A tyrosine stands out from a helical surface of this target, with a phenylalanine about a turn away and acidic side chains on either side. The target is an HTH merR-type domain-containing protein from unclassified Nitrosomonadales, possibly just one domain of it, and the binder is a 118-residue nanobody. Every structure and verdict on binding here is computed, and none has been tested by experiment.

The target sequence is: MSSKTHVCIDELAALLGISEAEVLEYEKLGAIPPSEPHYLPGDTRRIYPRQEALEMWADWKSYCEFLDEEGGTNHANH

The starting nanobody is: QVQLQESGGGLVQAGGSLRLSCAASGTTFGIDVMGWYRQAPGKERELVAGISRLGFIPYADSVKSRFTISRDNAKNTVYLQMNSLKPEDTAVYYCAAYFTELGRTTYWGQGTQVTVSS

A model of the two together, with the target as the first chain:
């Protein structure tokens, strides 16, 4: 299985240009797909589906841009 | 030219329901975000609900349990089901569609009046 299909939190954070703490926050908000168990036996690290994470992140960013352009109140948390 | 056509507004008694629809035409680009804003007389326009292409939905706190937004991407159409309507929901409701591929621009409908009588 290629590492390009899934990435650990440090690689995902680098790809998105955010911190690992922010990855966890956005996962809770539904802007990043939920992490999965590592495919290697005994490995306790969590992994993220790379392509889906990039697509969901772009979708979230477009929503934030929409809010910022229109000057939304009470719902603009970024 | 992108055009947005709202429908479904009208007069309804408090506690009633309305379903708003908005269809977008005039483009081959996909719509990134669709949503509804409202503006009551003397007030600023406010977001009611939005929905991203992948289905992310924030609602205004005041409507969270009463209104449901949905979209049909094949028809470029967004819907707002409004239940348990209150007089304070009275406003002109505007459809909005955001395109990243058209210069990161939001297009607006002409608005549809919703009036909730007590």
């Amino acid at each position: 299985m290629s590492s390009k299909t899934h990435v650990c939190i440090d690689e995902l954070a680098a790809l998105l240009g955010i911190s690992e703490a922010e990855v966890l926050e956005y996962e809770k908000l539904g802007a990043i797909p939920p992490s999965e168990p590592h495919y290697l036996p005994g490995d306790t690290r969590r992994i993220y589906p790379r392509q889906e994470a990039l697509e969901m992140w772009a979708d979230w960013k477009s929503y934030c841009e929409f809010l910022d352009e229109e000057g939304g109140t009470n719902h603009a948390n970024h | 030219q992108v055009q947005l056509q709202e429908s479904g507004g009208g007069l309804v008694q408090a506690g009633g329901s309305l379903r708003l629809s908005c269809a977008a035409s005039g483009t081959t680009f996909g719509i990134d975000v669709m949503g509804w804003y409202r503006q009551a007389p003397g007030k600023e326009r406010e977001l009611v609900a939005g929905i991203s292409r992948l289905g992310f939905i924030p609602y205004a706190d005041s409507v969270k349990s009463r209104f449901t937004i949905s979209r049909d991407n094949a028809k470029n159409t967004v819907y707002l089901q409004m239940n348990s309507l209150k007089p304070e929901d009275t406003a002109v409701y505007y459809c909005a569609a955001y395109f990243t591929e058209l210069g990161r621009t939001t297009y607006w409908g002409q608005g549809t009046q919703v009036t909730v009588s007590s």

Numbering runs sequentially along each chain and follows no antibody scheme. At the start, the binder's CDR2 lies against target M56, D59, W60 and Y63, its CDR1 reaches Y63 and F66, and its CDR3 and framework cover the stretch from S62 to E70. Each trial makes substitutions in the template, meaning the best design so far, and is judged against it.

Binder D32, in CDR1, only grazes target S62. Is there any predicted binding penalty from D32E? None, and no bonus either. The longer glutamate rests against S62 but brings its negative charge near target D59, so a small gain in contact may be offset by repulsion. Elsewhere, binder Y59 meets target L67 and binder F56 leaves target Y63. The template keeps D32.

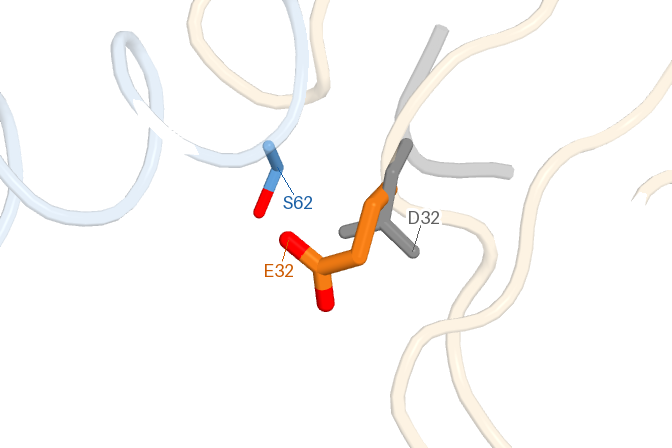
D32E beside target S62, with the old side chain in gray, the new one in orange and the target in blue. Throughout, dashed lines are the polar contacts of just the one model drawn; a bond that most other predictions lack is treated as absent in the text.

Binder T100, in CDR3, makes glancing contact with target S62 and E65. Should the T100S variant be expected to bind better or worse than the template? Neither, it comes out about the same. Serine is just as marginal there, so the missing methyl group probably had little to do. The binder shifts, bringing its F56 against target G30 and A31 and its D32 against S62, while its V33 leaves Y63. T100 stays.

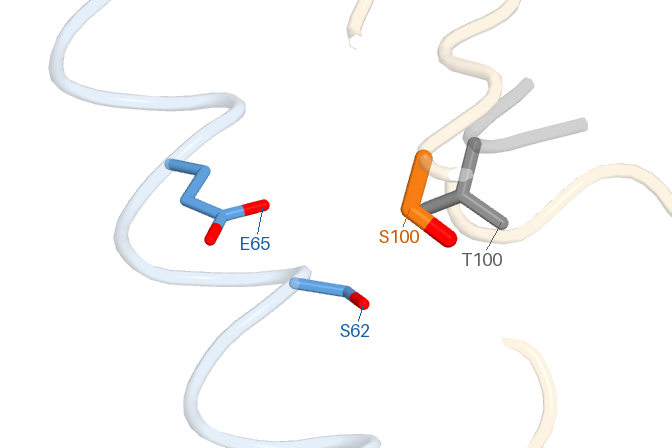
T100S with target S62 and E65.

Binder F56, in CDR2, lies against the rings of target W60 and Y63. Does F56R make the nanobody a weaker predicted binder? Not weaker; stronger, in fact. Arginine keeps both ring contacts and adds a salt bridge with target D59 and a hydrogen bond to the backbone of target G30. Its long stem can lie along aromatic surfaces while its charged tip reaches polar partners that phenylalanine cannot use, which probably explains the gain. R56 joins the template.

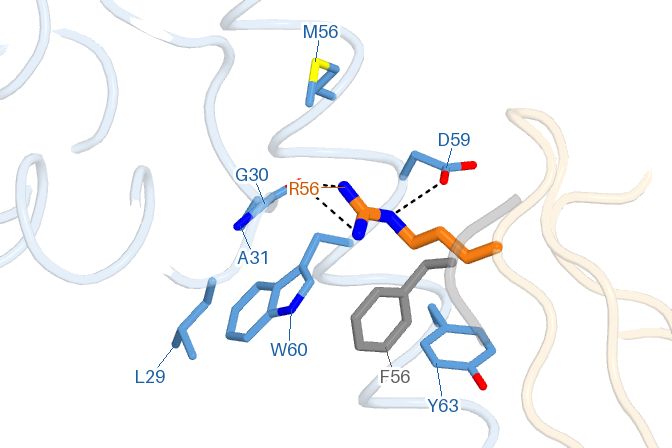
F56R among target G30, D59, W60 and Y63.

Binder V33, in CDR1, now sits against target S62 and F66. Is the V33H variant predicted to bind better, worse or the same? Worse. Histidine touches S62, Y63 and F66, with hydrogen bonds to S62 and the Y63 backbone. However, binder R56 loses its salt bridge with D59, binder Y37 leaves F66 and binder Y98 leaves S62, although binder T106 reaches F66. The ring seems to win its own contacts at its neighbors' expense. V33 is retained.

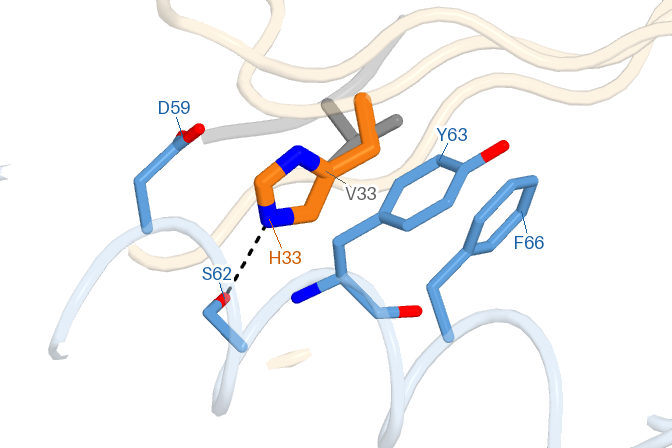
V33H with target D59, S62, Y63 and F66.

In this template, binder D32 rests against target S62. Would dropping D32L from the panel mean missing a better predicted binder? No, modelled binding declines sharply, and no reliable arrangement of the complex emerges. That leaves no contacts to explain the result. Since glutamate was tolerated earlier, the position may need a polar or acidic group, perhaps to support the loop. The template is unchanged.

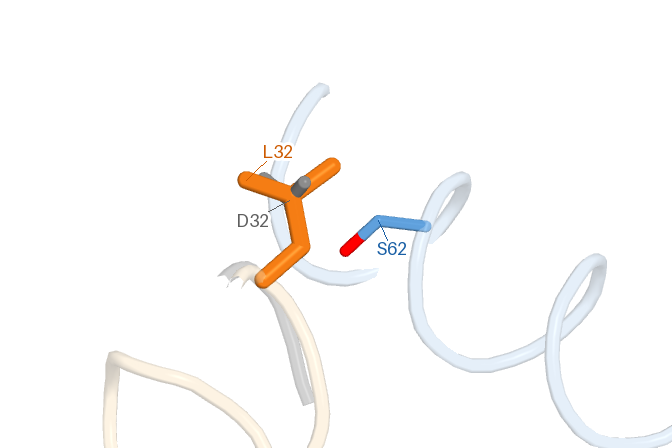
D32L next to target S62.

Binder R53, in CDR2, hydrogen-bonds to target D59 through its backbone. Is R53L tolerated without loss of predicted affinity? Yes, with affinity essentially unchanged. Leucine makes the same backbone bond, and as the binder shifts, its Y37 gains a hydrogen bond to the backbone of target F66. A main-chain contact can survive a change of side chain, which is probably why losing this arginine costs so little. With nothing gained overall, R53 remains.

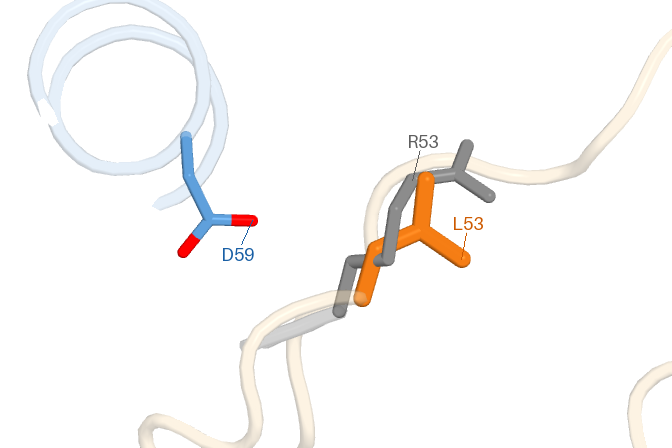
R53L with target D59.

Binder V33 is still nestled against target S62 and F66. Does V33Y carry a predicted binding penalty? Yes, a large one, and the nanobody can no longer be placed on the target with confidence. Tyrosine is much bulkier than valine, and the likeliest reading is that the space against the helix cannot hold it. The substitution is discarded.

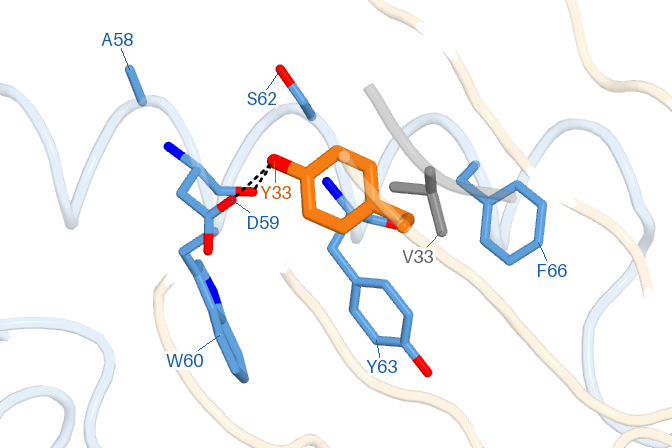
V33Y with target D59, S62, Y63 and F66.

V33F replaces the same binder valine, with its contacts to target S62 and F66. Going by the prediction, would this variant bind better or worse than the template? Far worse, again with no dependable model of the complex. Phenylalanine lacks tyrosine's hydroxyl, so that group alone cannot be the trouble. Together with histidine, these results suggest that a ring is too bulky here. Valine stays.

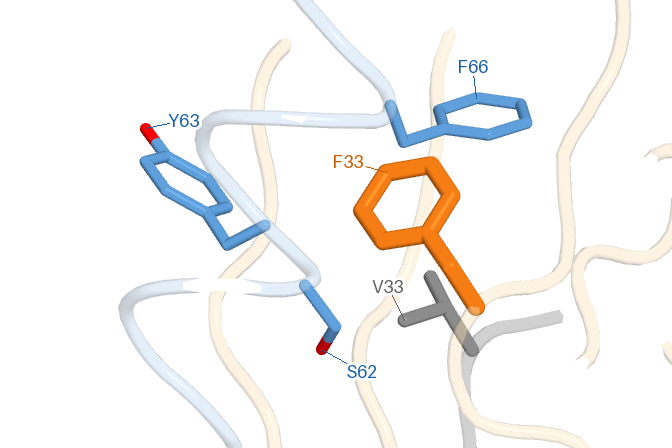
V33F with target S62, Y63 and F66.

Binder S52, in CDR2, hydrogen-bonds to target D59, while binder V33 touches S62 and F66. Does V33K/S52G weaken predicted binding? Yes, greatly, and the binding geometry becomes uncertain. Lysine puts a long, charged chain in a snug spot, and glycine removes the hydroxyl that bonds to D59. Either could be responsible, and this trial cannot separate them. Neither is carried forward.

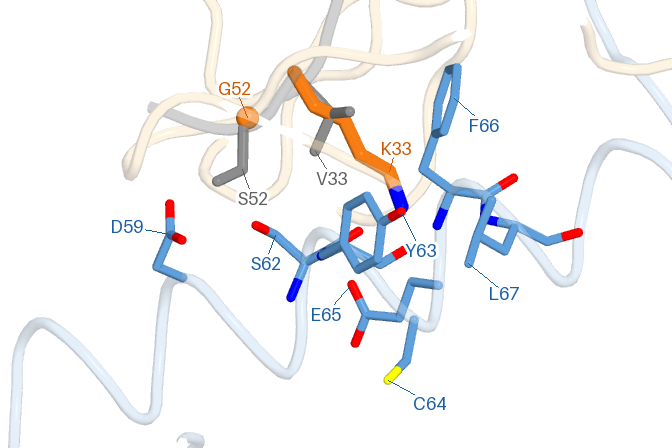
V33K/S52G laid onto the earlier design's pose, with target D59, S62, Y63 and F66.

Binder L54, in CDR2, presses against target M56 and D59 and bonds to D59 through its backbone. Is L54Y better, worse or the same for modelled binding? Much worse, with no trustworthy placement on the target. A large, rigid ring may be unable to fit against M56 as leucine does while keeping the backbone within reach of D59. L54 is kept.

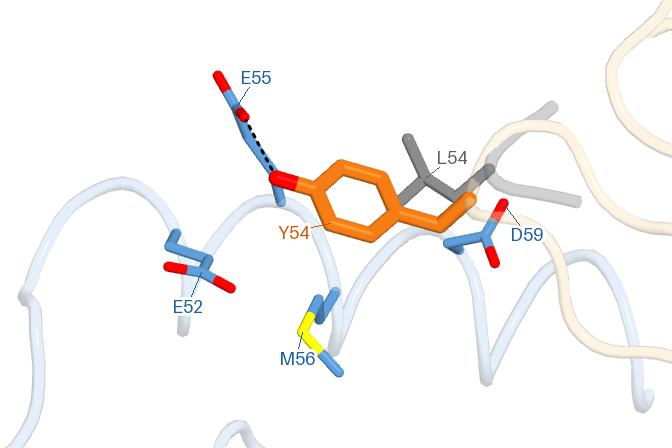
L54Y near target E55, M56 and D59.

Binder P58, in CDR2, touches target Y63. Would leaving P58A off the panel mean missing a better binder? Yes, it is predicted to bind better. Alanine touches both Y63 and L67 of the target, and neighboring binder I57 gains a backbone hydrogen bond to Y63. Removing proline's ring plausibly lets this stretch of backbone settle against the tyrosine. The template now carries F56R/P58A.

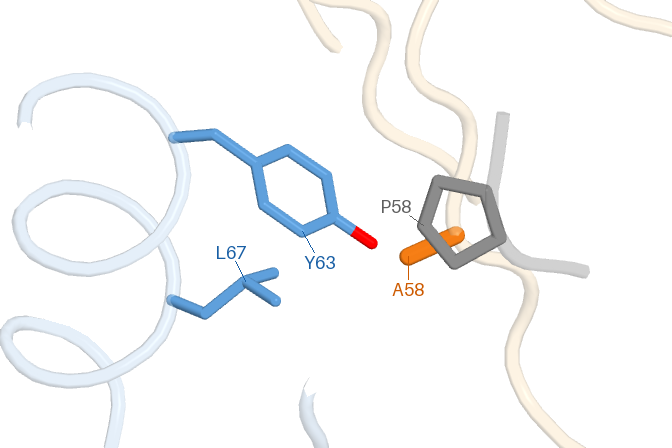
P58A with target Y63 and L67.

Binder S52 now touches target Y63 as well as bonding to D59. Is S52M tolerated without loss of predicted affinity? No, the expected loss is severe, and no convincing complex is found. Methionine is larger and has no hydroxyl to offer D59. The earlier glycine variant also lacked that hydroxyl, though it carried a second substitution, so a need for a small hydrogen-bond donor is a reasonable inference. S52 stays.

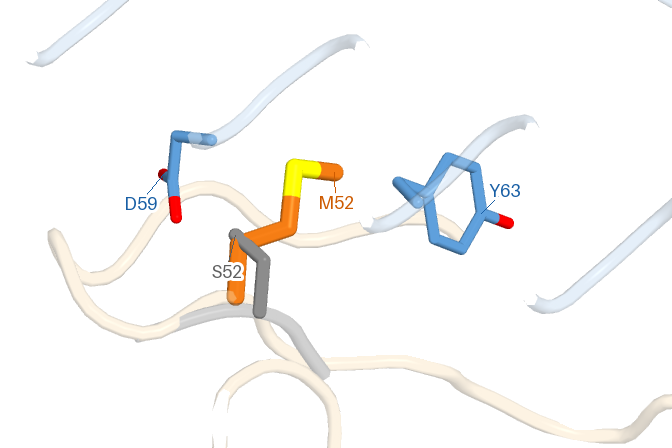
S52M with target D59 and Y63.

Binder L54 still lies against target M56 and D59, with its backbone bonded to the latter. Any predicted binding penalty from L54H? Yes, a penalty. Histidine keeps the backbone bond, touches D59 and adds another hydrogen bond to it, but loses M56. The nonpolar contact with methionine seems to be worth more than the extra bond, and as with tyrosine, a ring appears a poor stand-in for leucine. The template keeps L54.

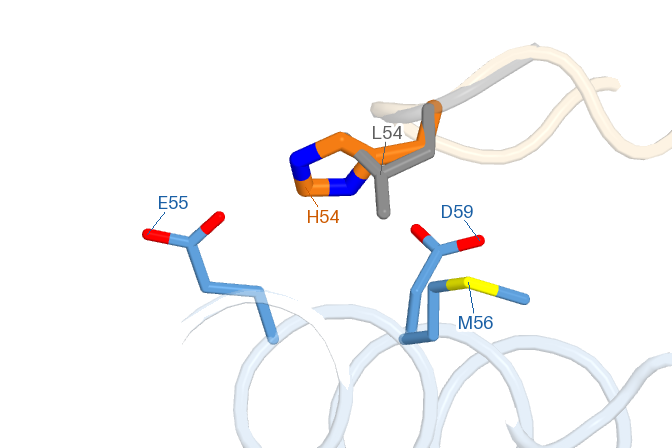
L54H near target E55, M56 and D59.

Binder Y98, in CDR3, lies along target S62, E65 and F66 and hydrogen-bonds to E65, while binder V33 touches S62 and F66. Is V33I/Y98H expected to bind better or worse than the template? Better; predicted binding improves. I33 meets Y63 and F66, and H98 keeps only the F66 contact. The binder shifts so that its Y37 hydrogen-bonds to target E70, its L47 touches E70 and its T100 rests on S62. Meanwhile, binder Y37 leaves F66 and binder A58 leaves Y63 and L67. A slightly larger aliphatic residue and a smaller ring may together fit better around F66, but neither can be credited alone. Both enter the template.

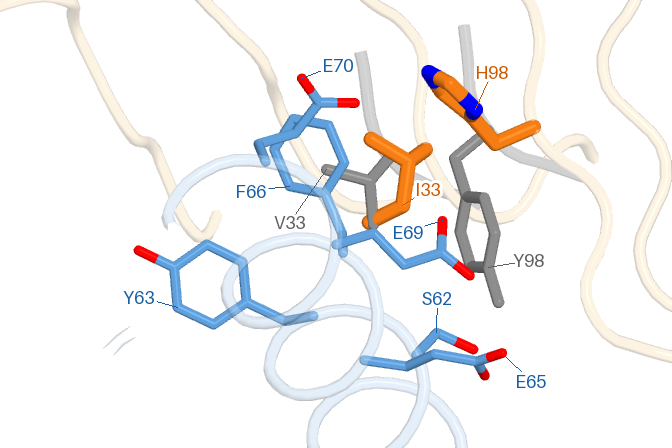
V33I/Y98H with target S62, Y63, E65, F66 and E70.

Binder T100 now touches target S62 and hydrogen-bonds to it. Does T100V make for a weaker predicted binder? Not weaker, just about equivalent. Valine, similar in shape, gives up the bond and lies against S62 and E65. With serine also neutral earlier, the position seems indifferent among these small side chains. T100 remains.

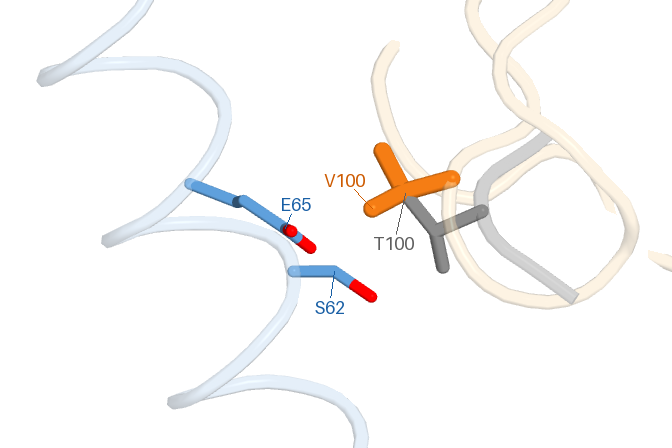
T100V with target S62 and E65.

Binder I33 touches target Y63 and F66, while binder R56 lies against W60 and Y63, pairs with D59 and bonds to the G30 backbone. Is I33P/R56I predicted to be better, worse or the same? Far worse. Both new residues keep the aromatic contacts, but the links from position 56 to D59 and G30 vanish. The binder shifts, gaining backbone bonds from its G50 and A58 to Y63, while its L47 trades F66 for L67, its D32 leaves S62 and its Y37 loses the bond to E70. Losing arginine's polar contacts is a likely cause, though proline may also distort CDR1. Neither substitution is adopted.

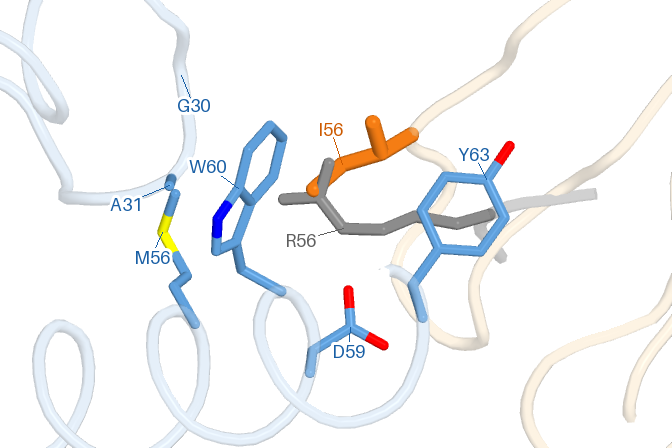
R56I with target G30, D59, W60 and Y63.

The best design overall is therefore V33I/F56R/P58A/Y98H, which has a confidently modelled interface and is predicted to bind far better than the starting nanobody.

Its sequence is: QVQLQESGGGLVQAGGSLRLSCAASGTTFGIDIMGWYRQAPGKERELVAGISRLGRIAYADSVKSRFTISRDNAKNTVYLQMNSLKPEDTAVYYCAAHFTELGRTTYWGQGTQVTVSS

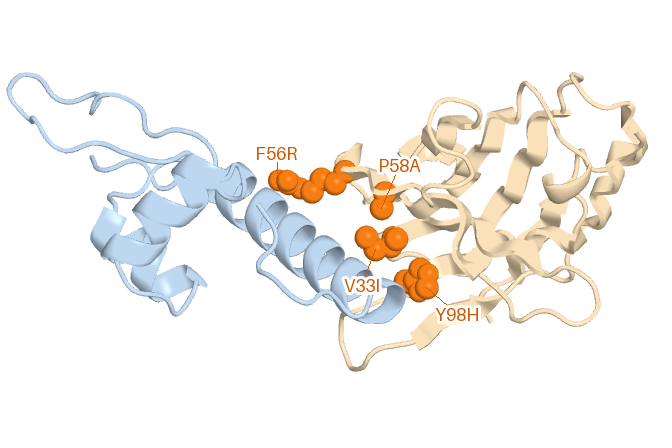
The whole final complex, with the target in pale blue, the binder in pale orange and the side chains that differ from the start as orange spheres.

The predictions favor a binder that surrounds target D59 with polar partners while covering W60, Y63 and F66. CDR2 carries much of this, with a small hydroxyl side chain at binder position 52, backbone bonds from 53 and 54, and leucine at 54 against target M56. Arginine at 56 serves both the aromatic rings and the acid, and alanine is preferred to proline at 58, apparently freeing the adjacent backbone to bond to Y63.

Around target F66, the models favor a branched aliphatic residue at binder position 33, with isoleucine doing best when paired with histidine at 98. Farther along, binder Y37 and L47 meet target E70, and binder R104 forms salt bridges with E65 and E69, though these positions were never varied. Binder positions 53 and 100 tolerate the substitutions tried, and 32 accepts either acid. The predictions argue against rings at 33 or 54, leucine at 32, methionine at 52, and the pairs V33K/S52G and I33P/R56I. An added hydrogen bond is not expected to help if it displaces contacts the interface already has.